# Reshaping a nanobody against the methyltransferase RsmD

The target is the 16S rRNA (guanine(966)-N(2))-methyltransferase RsmD from Burkholderiaceae.

Target sequence: MSGHPNRIRIIGGVWRSRQISVLSQEGLRPSSDRVRETLFNWLGQDLSGLKVLDAFAGSGALGFESASRDAKEVVLIEKDKKIVAQLQSQYQLLLSSPIQGNLKVMQGDGIIHMGQANTAAYHLIFLDPPFNQPALLKQAVVEAARICDDHSGGGIYIECPTTQDLLELELLMPNWACSRQMQTTQTKAALFRRTSG

Starting nanobody, numbered sequentially along the chain: EVQLVESGGGLVQPGGSLRLSCAASGFTVSRAIMAWFRQAPGKEREFVAESEPSGSTFYGASVVGRFTMSRDDSKNTVYLQMNSLRAEDTAVYYCAALRRSSDGNGRLYWGQGTLVTVSS

Predicted starting complex, target first:
């Protein structure tokens, strides 16, 4: 049986209230509405000018939300061909309401993509790698810390298991500190920003 | 009182090798996450390597394959073996430790640093 699609609501911006269909697949876990609402309250309603990377795109919820809020450029990286096809299909449907920026879906490895990027390539990076791969999360935060510049807004956003100690991640990002965090019963979420030091 | 003291820095030619040491006091390295960082002139501090109490190690992309971190619990010391050195490896290298307390709170400690210069 093909996956039963789930739906995720876009919360703000040009696509507010639009729904995106997400494939049901093992390991695919969209952020809850509460988590996304909280994150975008932290980031603000208008992301104009920001270059955004959704390094482990999955459902695309964070990337599409950013594009809806007028981010200048949004890149969604996803390894799975079926998920990439779904993301591209959903993007085409959403374009019935045009955005001011640009969004690109790329098949690939989020770690490899970040490794090839220059410093200051992105203002806002979302890191939601699979929870059963803690080494992947460590690699991701090291790469994100090198390539992210939150001078114009943004930062590094991380979703991880509730058992993850954020100080271990902060150690790997010596010029960054946790600015905001929240926790649900299943997920810990944190936004890191550059320190002045 | 926790202290971390780095040593072993110096001048080395490109392609050469150097071994840094970080001697810890006031806690046991066997129970801490230990790490190396570096800061080149005019640049931000960069993650280099991490060693967990389990023995697992992890490296930054710019040094993977060239640097190896190790522990010597009997000397309460960690090491960074640096091979195939390049000019871009020139930096002050810092040792760091993340200690866990029984209540789940961690504390992060830094050494004073040791200078490595890679120059022909």
């Amino acid at each position: 049986m093909s996956g039963h699609p789930n739906r995720i609501r876009i919360i703000g911006g040009v696509w507010r209230s639009r729904q995106i269909s997400v494939l049901s697949q093992e390991g695919l876990r969209p952020s809850s509405d509460r988590v996304r609402e909280t994150l975008f309250n932290w980031l603000g309603q208008d992301l104009s000018g920001l270059k955004v990377l959704d390094a482990f795109a999955g459902s695309g919820a964070l990337g599409f939300e950013s594009a809806s809020r007028d981010a200048k450029e949004v890149v969604l990286i996803e390894k799975d061909k079926k998920i990439v096809a779904q993301l591209q299909s959903q993007y085409q449907l959403l374009l019935s309401s045009p955005i001011q920026g640009n969004l690109k879906v790329m098949q690939g490895d989020g770690i490899i993509h970040m490794g090839q990027a220059n410093t200051a390539a992105y203002h806002l990076i979302f890191l939601d790698p699979p929870f059963n791969q803690p080494a992947l999360l460590k690699q991701a935060v090291v790469e994100a810390a090198r390539i992210c510049d939150d001078h114009s807004g943004g930062g590094i956003y991380i979703e991880c298991p509730t058992t993850q100690d954020l100080l271990e991640l902060e150690l790997l990002m010596p010029n960054w500190a946790c600015s905001r965090q929240m926790q649900t019963t299943q997920t810990k979420a944190a936004l890191f920003r550059r320190t002045s030091g | 009182e926790v202290q971390l003291v780095e040593s072993g820095g110096g001048l080395v030619q490109p392609g050469g090798s150097l071994r840094l040491s970080c001697a810890a006091s006031g806690f046991t390295v066997s129970r801490a996450i230990m790490a190396w960082f570096r800061q080149a002139p005019g640049k931000e501090r960069e993650f280099v390597a991490e060693s967990e109490p389990s023995g697992s190690t992890f490296y930054g992309a710019s040094v993977v394959g060239r640097f190896t971190m190790s522990r010597d619990d009997s000397k309460n010391t960690v090491y960074l073996q640096m091979n195939s050195l390049r000019a871009e490896d020139t930096a002050v290298y810092y040792c760091a430790a993340l200690r866990r307390s029984s209540d789940g709170n961690g504390r992060l400690y830094w050494g004073q640093g040791t200078l490595v210069t890679v120059s022909s």

Every structure and binding outcome here is computed, not measured.

## Step 1: Positions 58 and 98

With isoleucine in place of the binder's Phe58 and glutamate in place of Leu98, predicted affinity falls far below that of the reference, the best design so far. Phe58, in CDR2, lay against the target's Lys138, Gln139, Val142 and Leu172, and Leu98, in CDR3, against Leu167 and Glu168. The variant has no reliable pose, but charge repulsion from Glu168 may contribute.

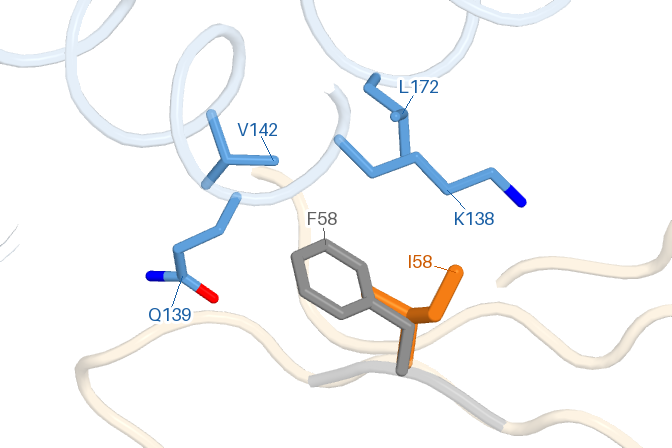
Isoleucine (orange) in place of Phe58 (gray), laid onto the earlier pose, with the target's Lys138, Gln139, Val142 and Leu172 in blue. Only one of the repeated predictions is pictured each time, with dashes for its possible hydrogen bonds; the description keeps to bonds found in a majority of the models.

## Step 2: Positions 58 and 100

Glycine in place of Phe58 and threonine in place of Arg100 make the binder bind much worse in the prediction. Glycine has no side chain to cover the target's Val142 and Leu172, and threonine cannot reproduce the salt bridges from CDR3's Arg100 to the target's Asp165 and Glu168. Either loss could matter.

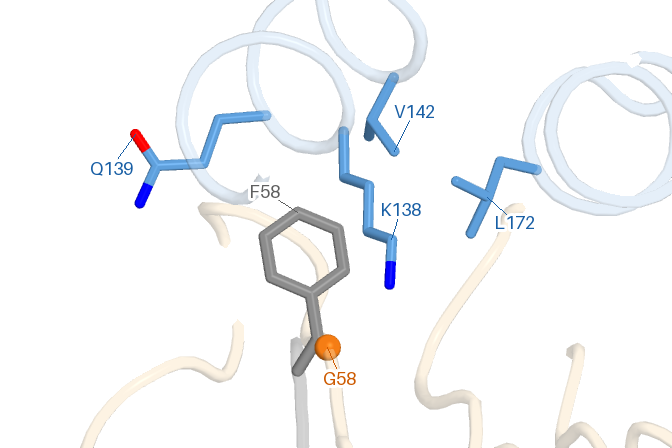
Glycine in place of Phe58, with the target's Lys138, Gln139, Val142 and Leu172.

## Step 3: Position 98

For isoleucine in place of Leu98, the prediction in a word is worse. The variant finds no dependable placement. Both residues are equally large and nonpolar, but isoleucine branches nearer the backbone, which may fit poorly against the target's Leu167 and Glu168.

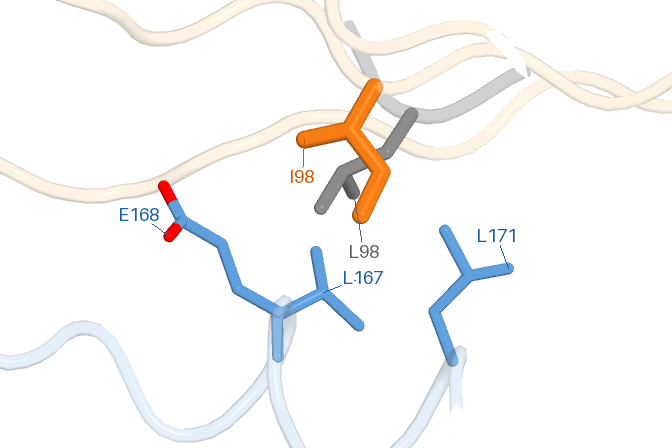
Isoleucine in place of Leu98, with the target's Leu167, Glu168 and Leu171.

## Step 4: Positions 98 and 108

Isoleucine in place of Leu98 with phenylalanine in place of Leu108 produces far looser predicted binding than the reference. Leu108, in CDR3, rested on the target's Leu171. The drop exceeds that for Ile98 alone, suggesting that a rigid ring at 108 adds a cost, although the pose is too uncertain to show how.

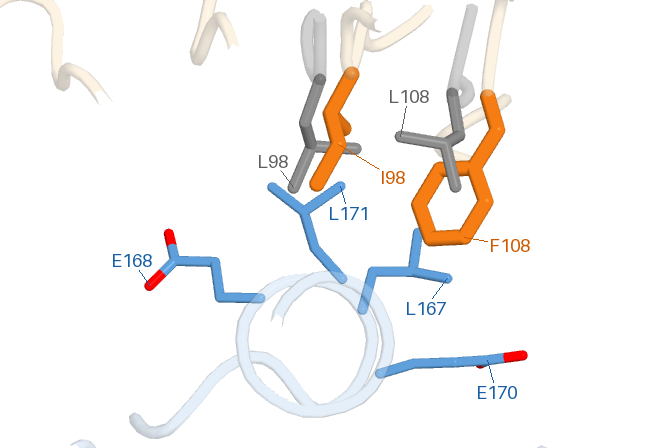
Isoleucine in place of Leu98 and phenylalanine in place of Leu108, with the target's Leu167, Glu168, Glu170 and Leu171.

## Step 5: Positions 58 and 106

Relative to the reference, serine in place of Phe58 with proline in place of Gly106 is expected to bind much worse. Small, polar serine offers little to the target's Val142 and Leu172. Gly106 only grazed the target's Leu167, but proline could restrict how CDR3 bends. The two effects cannot be separated.

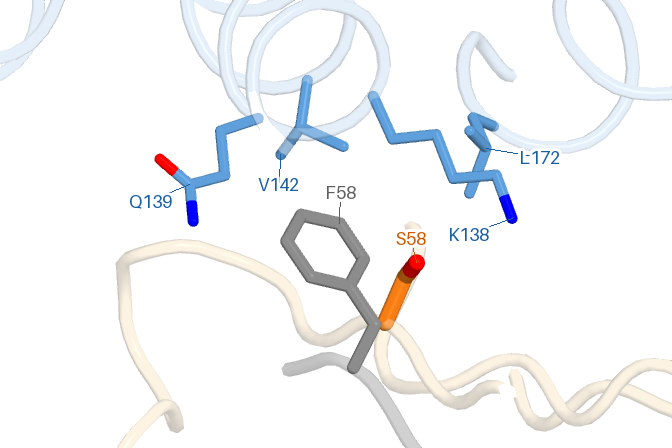
Serine in place of Phe58, with the target's Lys138, Gln139, Val142 and Leu172.

## Step 6: Positions 58 and 59

In this binder, aspartate in place of Phe58 and asparagine in place of Tyr59 sharply reduce predicted binding. Aspartate might pair with the target's Lys138, but it would also bring charge to a nonpolar patch. Tyr59 had no lasting target contact and may support CDR2 instead. No trustworthy pose emerges to test either idea.

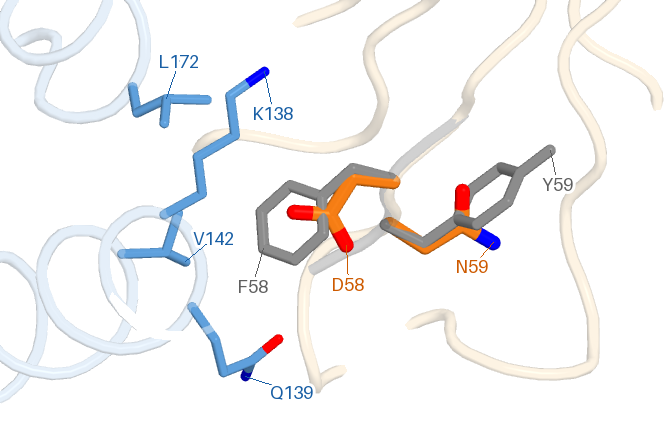
Aspartate in place of Phe58 and asparagine in place of Tyr59, laid onto the earlier pose, with the target's Lys138, Gln139, Val142 and Leu172.

## Step 7: Positions 32 and 98

With tyrosine in place of Ala32 and alanine in place of Leu98, predicted affinity is lower than the reference's. Ala32, in CDR1, had no stable hold on the target, whereas Leu98 met its Leu167 and Glu168. Added bulk at 32 or lost bulk at 98 could be responsible, and the uncertain pose leaves this open.

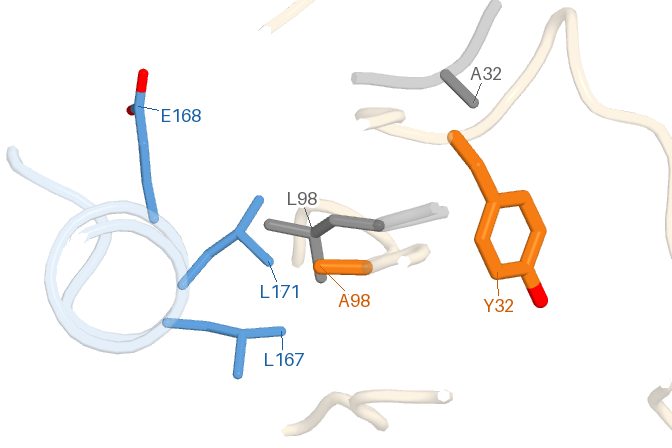
Alanine in place of Leu98 and tyrosine in place of Ala32, with the target's Leu167, Glu168 and Leu171.

## Step 8: Positions 33 and 96

Lysine in place of Ile33 and phenylalanine in place of Ala96 make the modelled binding much worse. Ile33, in CDR1, leaned on the target's Glu168 and Leu171, while Ala96 made no consistent contact. Lysine could in principle pair with Glu168, but a large ring at the base of CDR3 may disturb that loop. Neither effect is isolated.

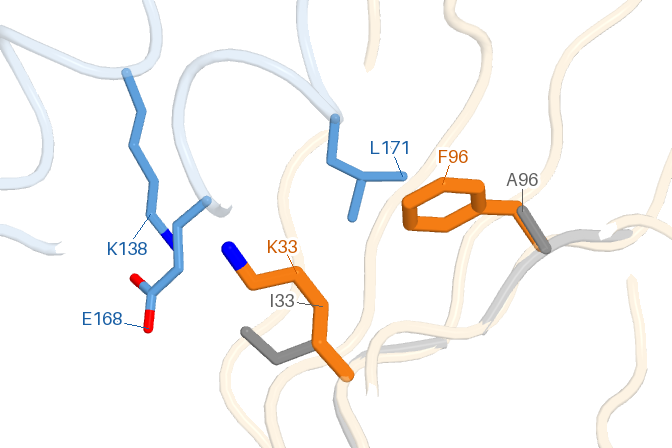
Lysine in place of Ile33 and phenylalanine in place of Ala96, laid onto the earlier pose, with the target's Lys138, Glu168 and Leu171.

## Step 9: Positions 58 and 108

For alanine in place of Phe58 with valine in place of Leu108, the predicted verdict is far worse. The variant settles into no clear position. Both swaps shorten nonpolar side chains, plausibly leaving gaps over the target's Val142 and Leu172 at one site and Leu171 at the other.

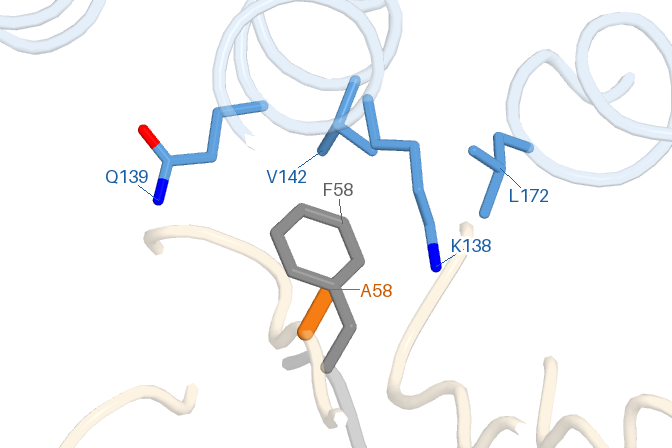
Alanine in place of Phe58, with the target's Lys138, Gln139, Val142 and Leu172.

## Step 10: Positions 59 and 108

Phenylalanine in place of Tyr59 with glutamate in place of Leu108 produces much looser computed binding than the reference. The first swap only removes a hydroxyl from a residue without steady target contact. The second brings negative charge near the target's Glu170, making it the likelier cause, though no reliable pose confirms this.

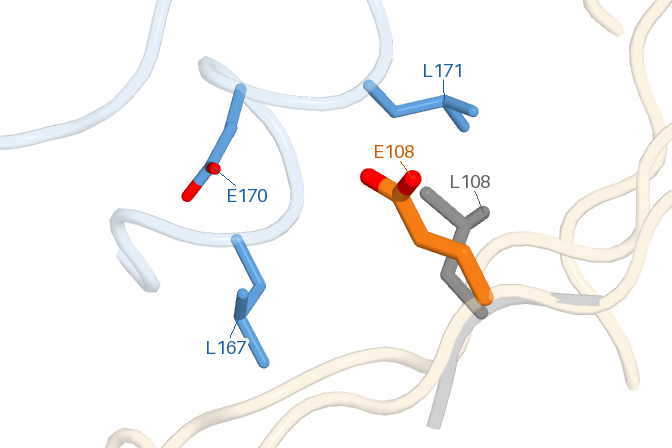
Glutamate in place of Leu108, laid onto the earlier pose, with the target's Leu167, Glu170 and Leu171.

## Step 11: Position 106

Relative to the reference, tyrosine in place of Gly106 is predicted to bind far worse. Glycine merely brushed the target's Leu167, so lost contact explains little, and the variant cannot be placed with confidence. CDR3 may need glycine's flexibility here, or lack room for a ring.

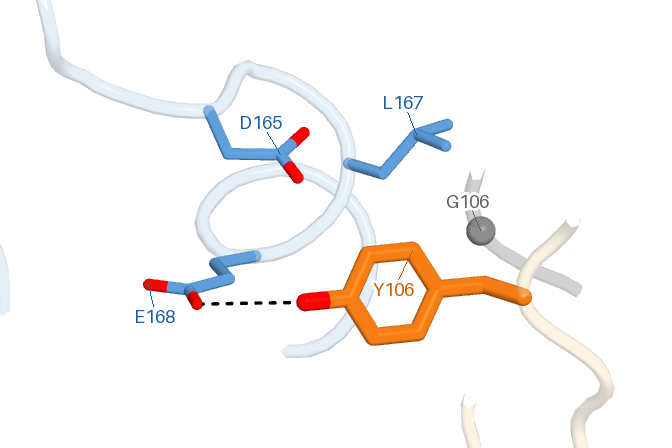
Tyrosine in place of Gly106, with the target's Asp165, Leu167 and Glu168.

## Step 12: Positions 33 and 100

In this binder, arginine in place of Ile33 and asparagine in place of Arg100 leave predicted binding about the same. Asn100 gives up the salt bridges to the target's Asp165 and Glu168. Arg33 keeps the packing on Glu168 and Leu171 and forms its own bridge to Glu168, though it sits near the target's like-charged Lys138. The binder's Glu52 also loses its unfavorable closeness to Glu168. Gains and losses appear to cancel, and the reference stays.

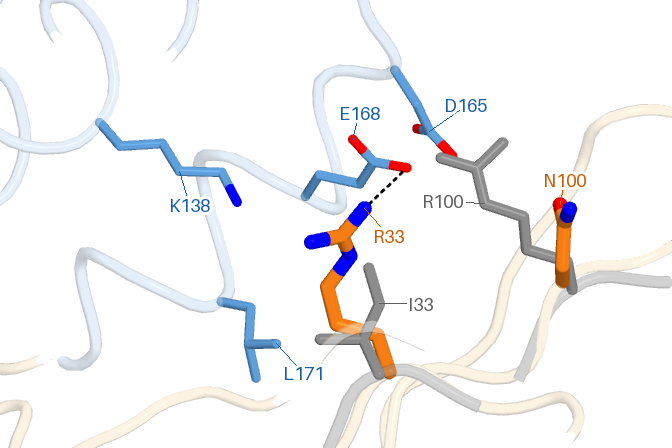
Arginine in place of Ile33 and asparagine in place of Arg100, with the target's Lys138, Asp165, Glu168 and Leu171.

## Step 13: Positions 58 and 98

With leucine in place of Phe58 and alanine in place of Leu98, predicted affinity is roughly retained. Leu58 touches only the target's Lys138, and Ala98 meets Leu167 and Leu171. The binder's Arg45 loses a backbone hydrogen bond to the target's Asn175, while its Leu108 gains contact with Leu167 and Glu170, perhaps compensating. Alanine at 98 is thus tolerable in this pairing, but neither swap is kept.

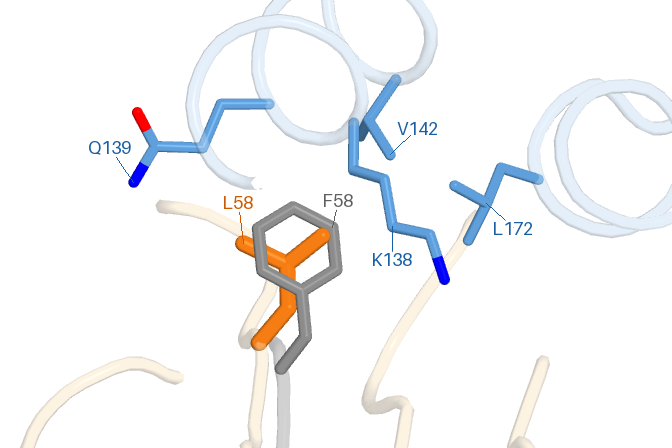
Leucine in place of Phe58, with the target's Lys138, Gln139, Val142 and Leu172.

## Step 14: Positions 33 and 58

Threonine in place of Ile33 and leucine in place of Phe58 make the binder bind better in the prediction. Thr33 leaves the target's Glu168 and only skims Leu171. Leu58 retains Lys138, Gln139 and Leu172 but not Val142. These reduced contacts do not explain the gain, and neither swap can be credited alone. Both enter the new reference.

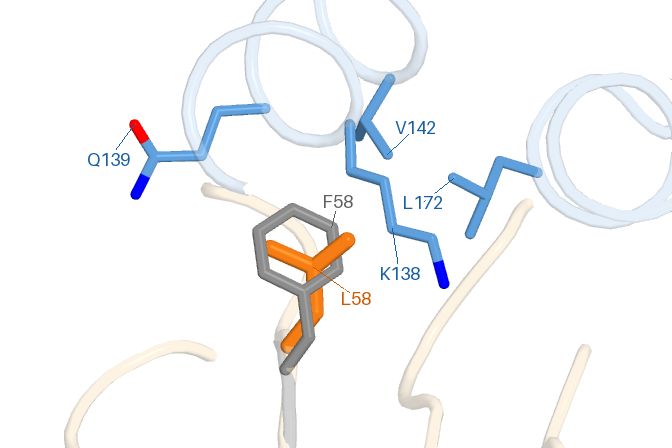
Leucine in place of Phe58, with the target's Lys138, Gln139, Val142 and Leu172.

## Step 15: Position 108

For lysine in place of Leu108, the prediction in a word is better. Lysine preserves the packing on the target's Leu171 and adds a salt bridge to Glu170. Its hydrocarbon stem and charged tip seem to suit this mixed surface, an opportunity that phenylalanine, valine and glutamate all lacked. The swap is carried forward.

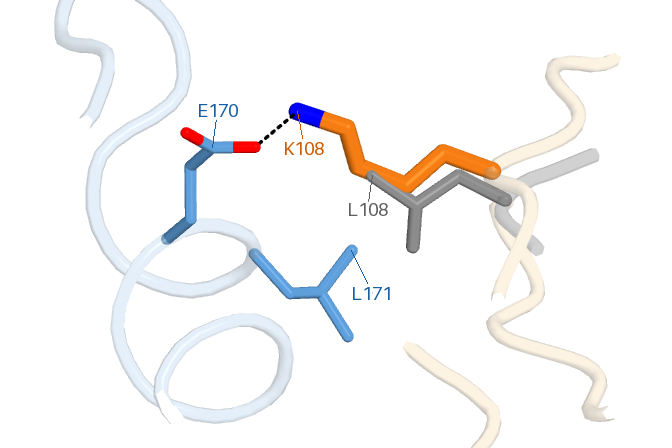
Lysine in place of Leu108, with the target's Glu170 and Leu171.

## Step 16: Position 102

Aspartate in place of Ser102 produces predicted binding about equal to the reference's. Neither residue at this CDR3 position holds a contact with the target, so the added charge presumably points into solvent. Serine stays.

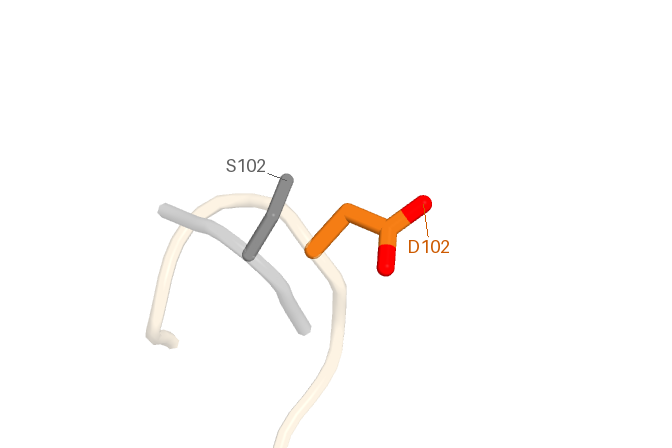
Aspartate in place of Ser102, with no target residue near enough to draw.

## Step 17: Positions 99 and 105

Relative to the reference, histidine in place of Arg99 with isoleucine in place of Asn105 is expected to bind better. Neither CDR3 position touches the target consistently, before or after, so contacts do not account for the gain. An effect on loop shape is possible. Both swaps are kept.

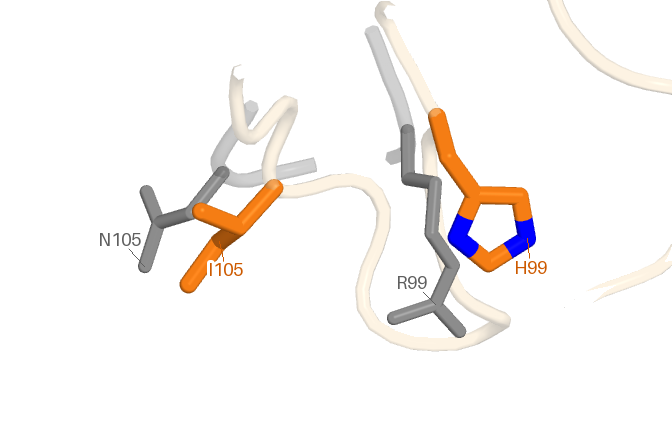
Histidine in place of Arg99 and isoleucine in place of Asn105, with no target residue near enough to draw.

## The resulting design

The best design overall carries Thr33, Leu58, His99, Ile105 and Lys108. It has a confidently modelled interface and is predicted to bind far better than the starting nanobody.

Final sequence: EVQLVESGGGLVQPGGSLRLSCAASGFTVSRATMAWFRQAPGKEREFVAESEPSGSTLYGASVVGRFTMSRDDSKNTVYLQMNSLRAEDTAVYYCAALHRSSDGIGRKYWGQGTLVTVSS

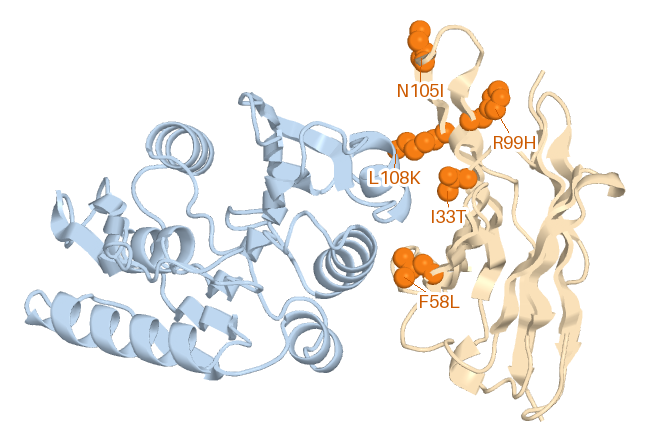
The final complex, with the target pale blue, the binder pale orange and the changed side chains as orange spheres.

## What this target wants

The predictions favor nonpolar cover for the target's helical Val142, Leu167, Leu171 and Leu172 and the nearby Pro174. The binder supplies it through Leu58, Leu98 and the framework's Phe37, Phe47 and Trp110, with Thr33 also on Leu171.

Around that core, they favor complementary charges. The binder's Glu50 and Glu52 pair with the target's Lys138, Glu44 with Arg194, and Arg100 with Asp165, while Arg45 makes a backbone hydrogen bond to Asn175. The clearest single gain is lysine at 108, which reaches Glu170 while still covering Leu171.

The predictions argue against isoleucine at 98 and tyrosine at 106, each unfavorable alone. More tentatively, because these came in pairs, they discourage small, polar or beta-branched residues at 58, phenylalanine or valine at 108, and acidic residues at 98 or 108, beside the target's own glutamates.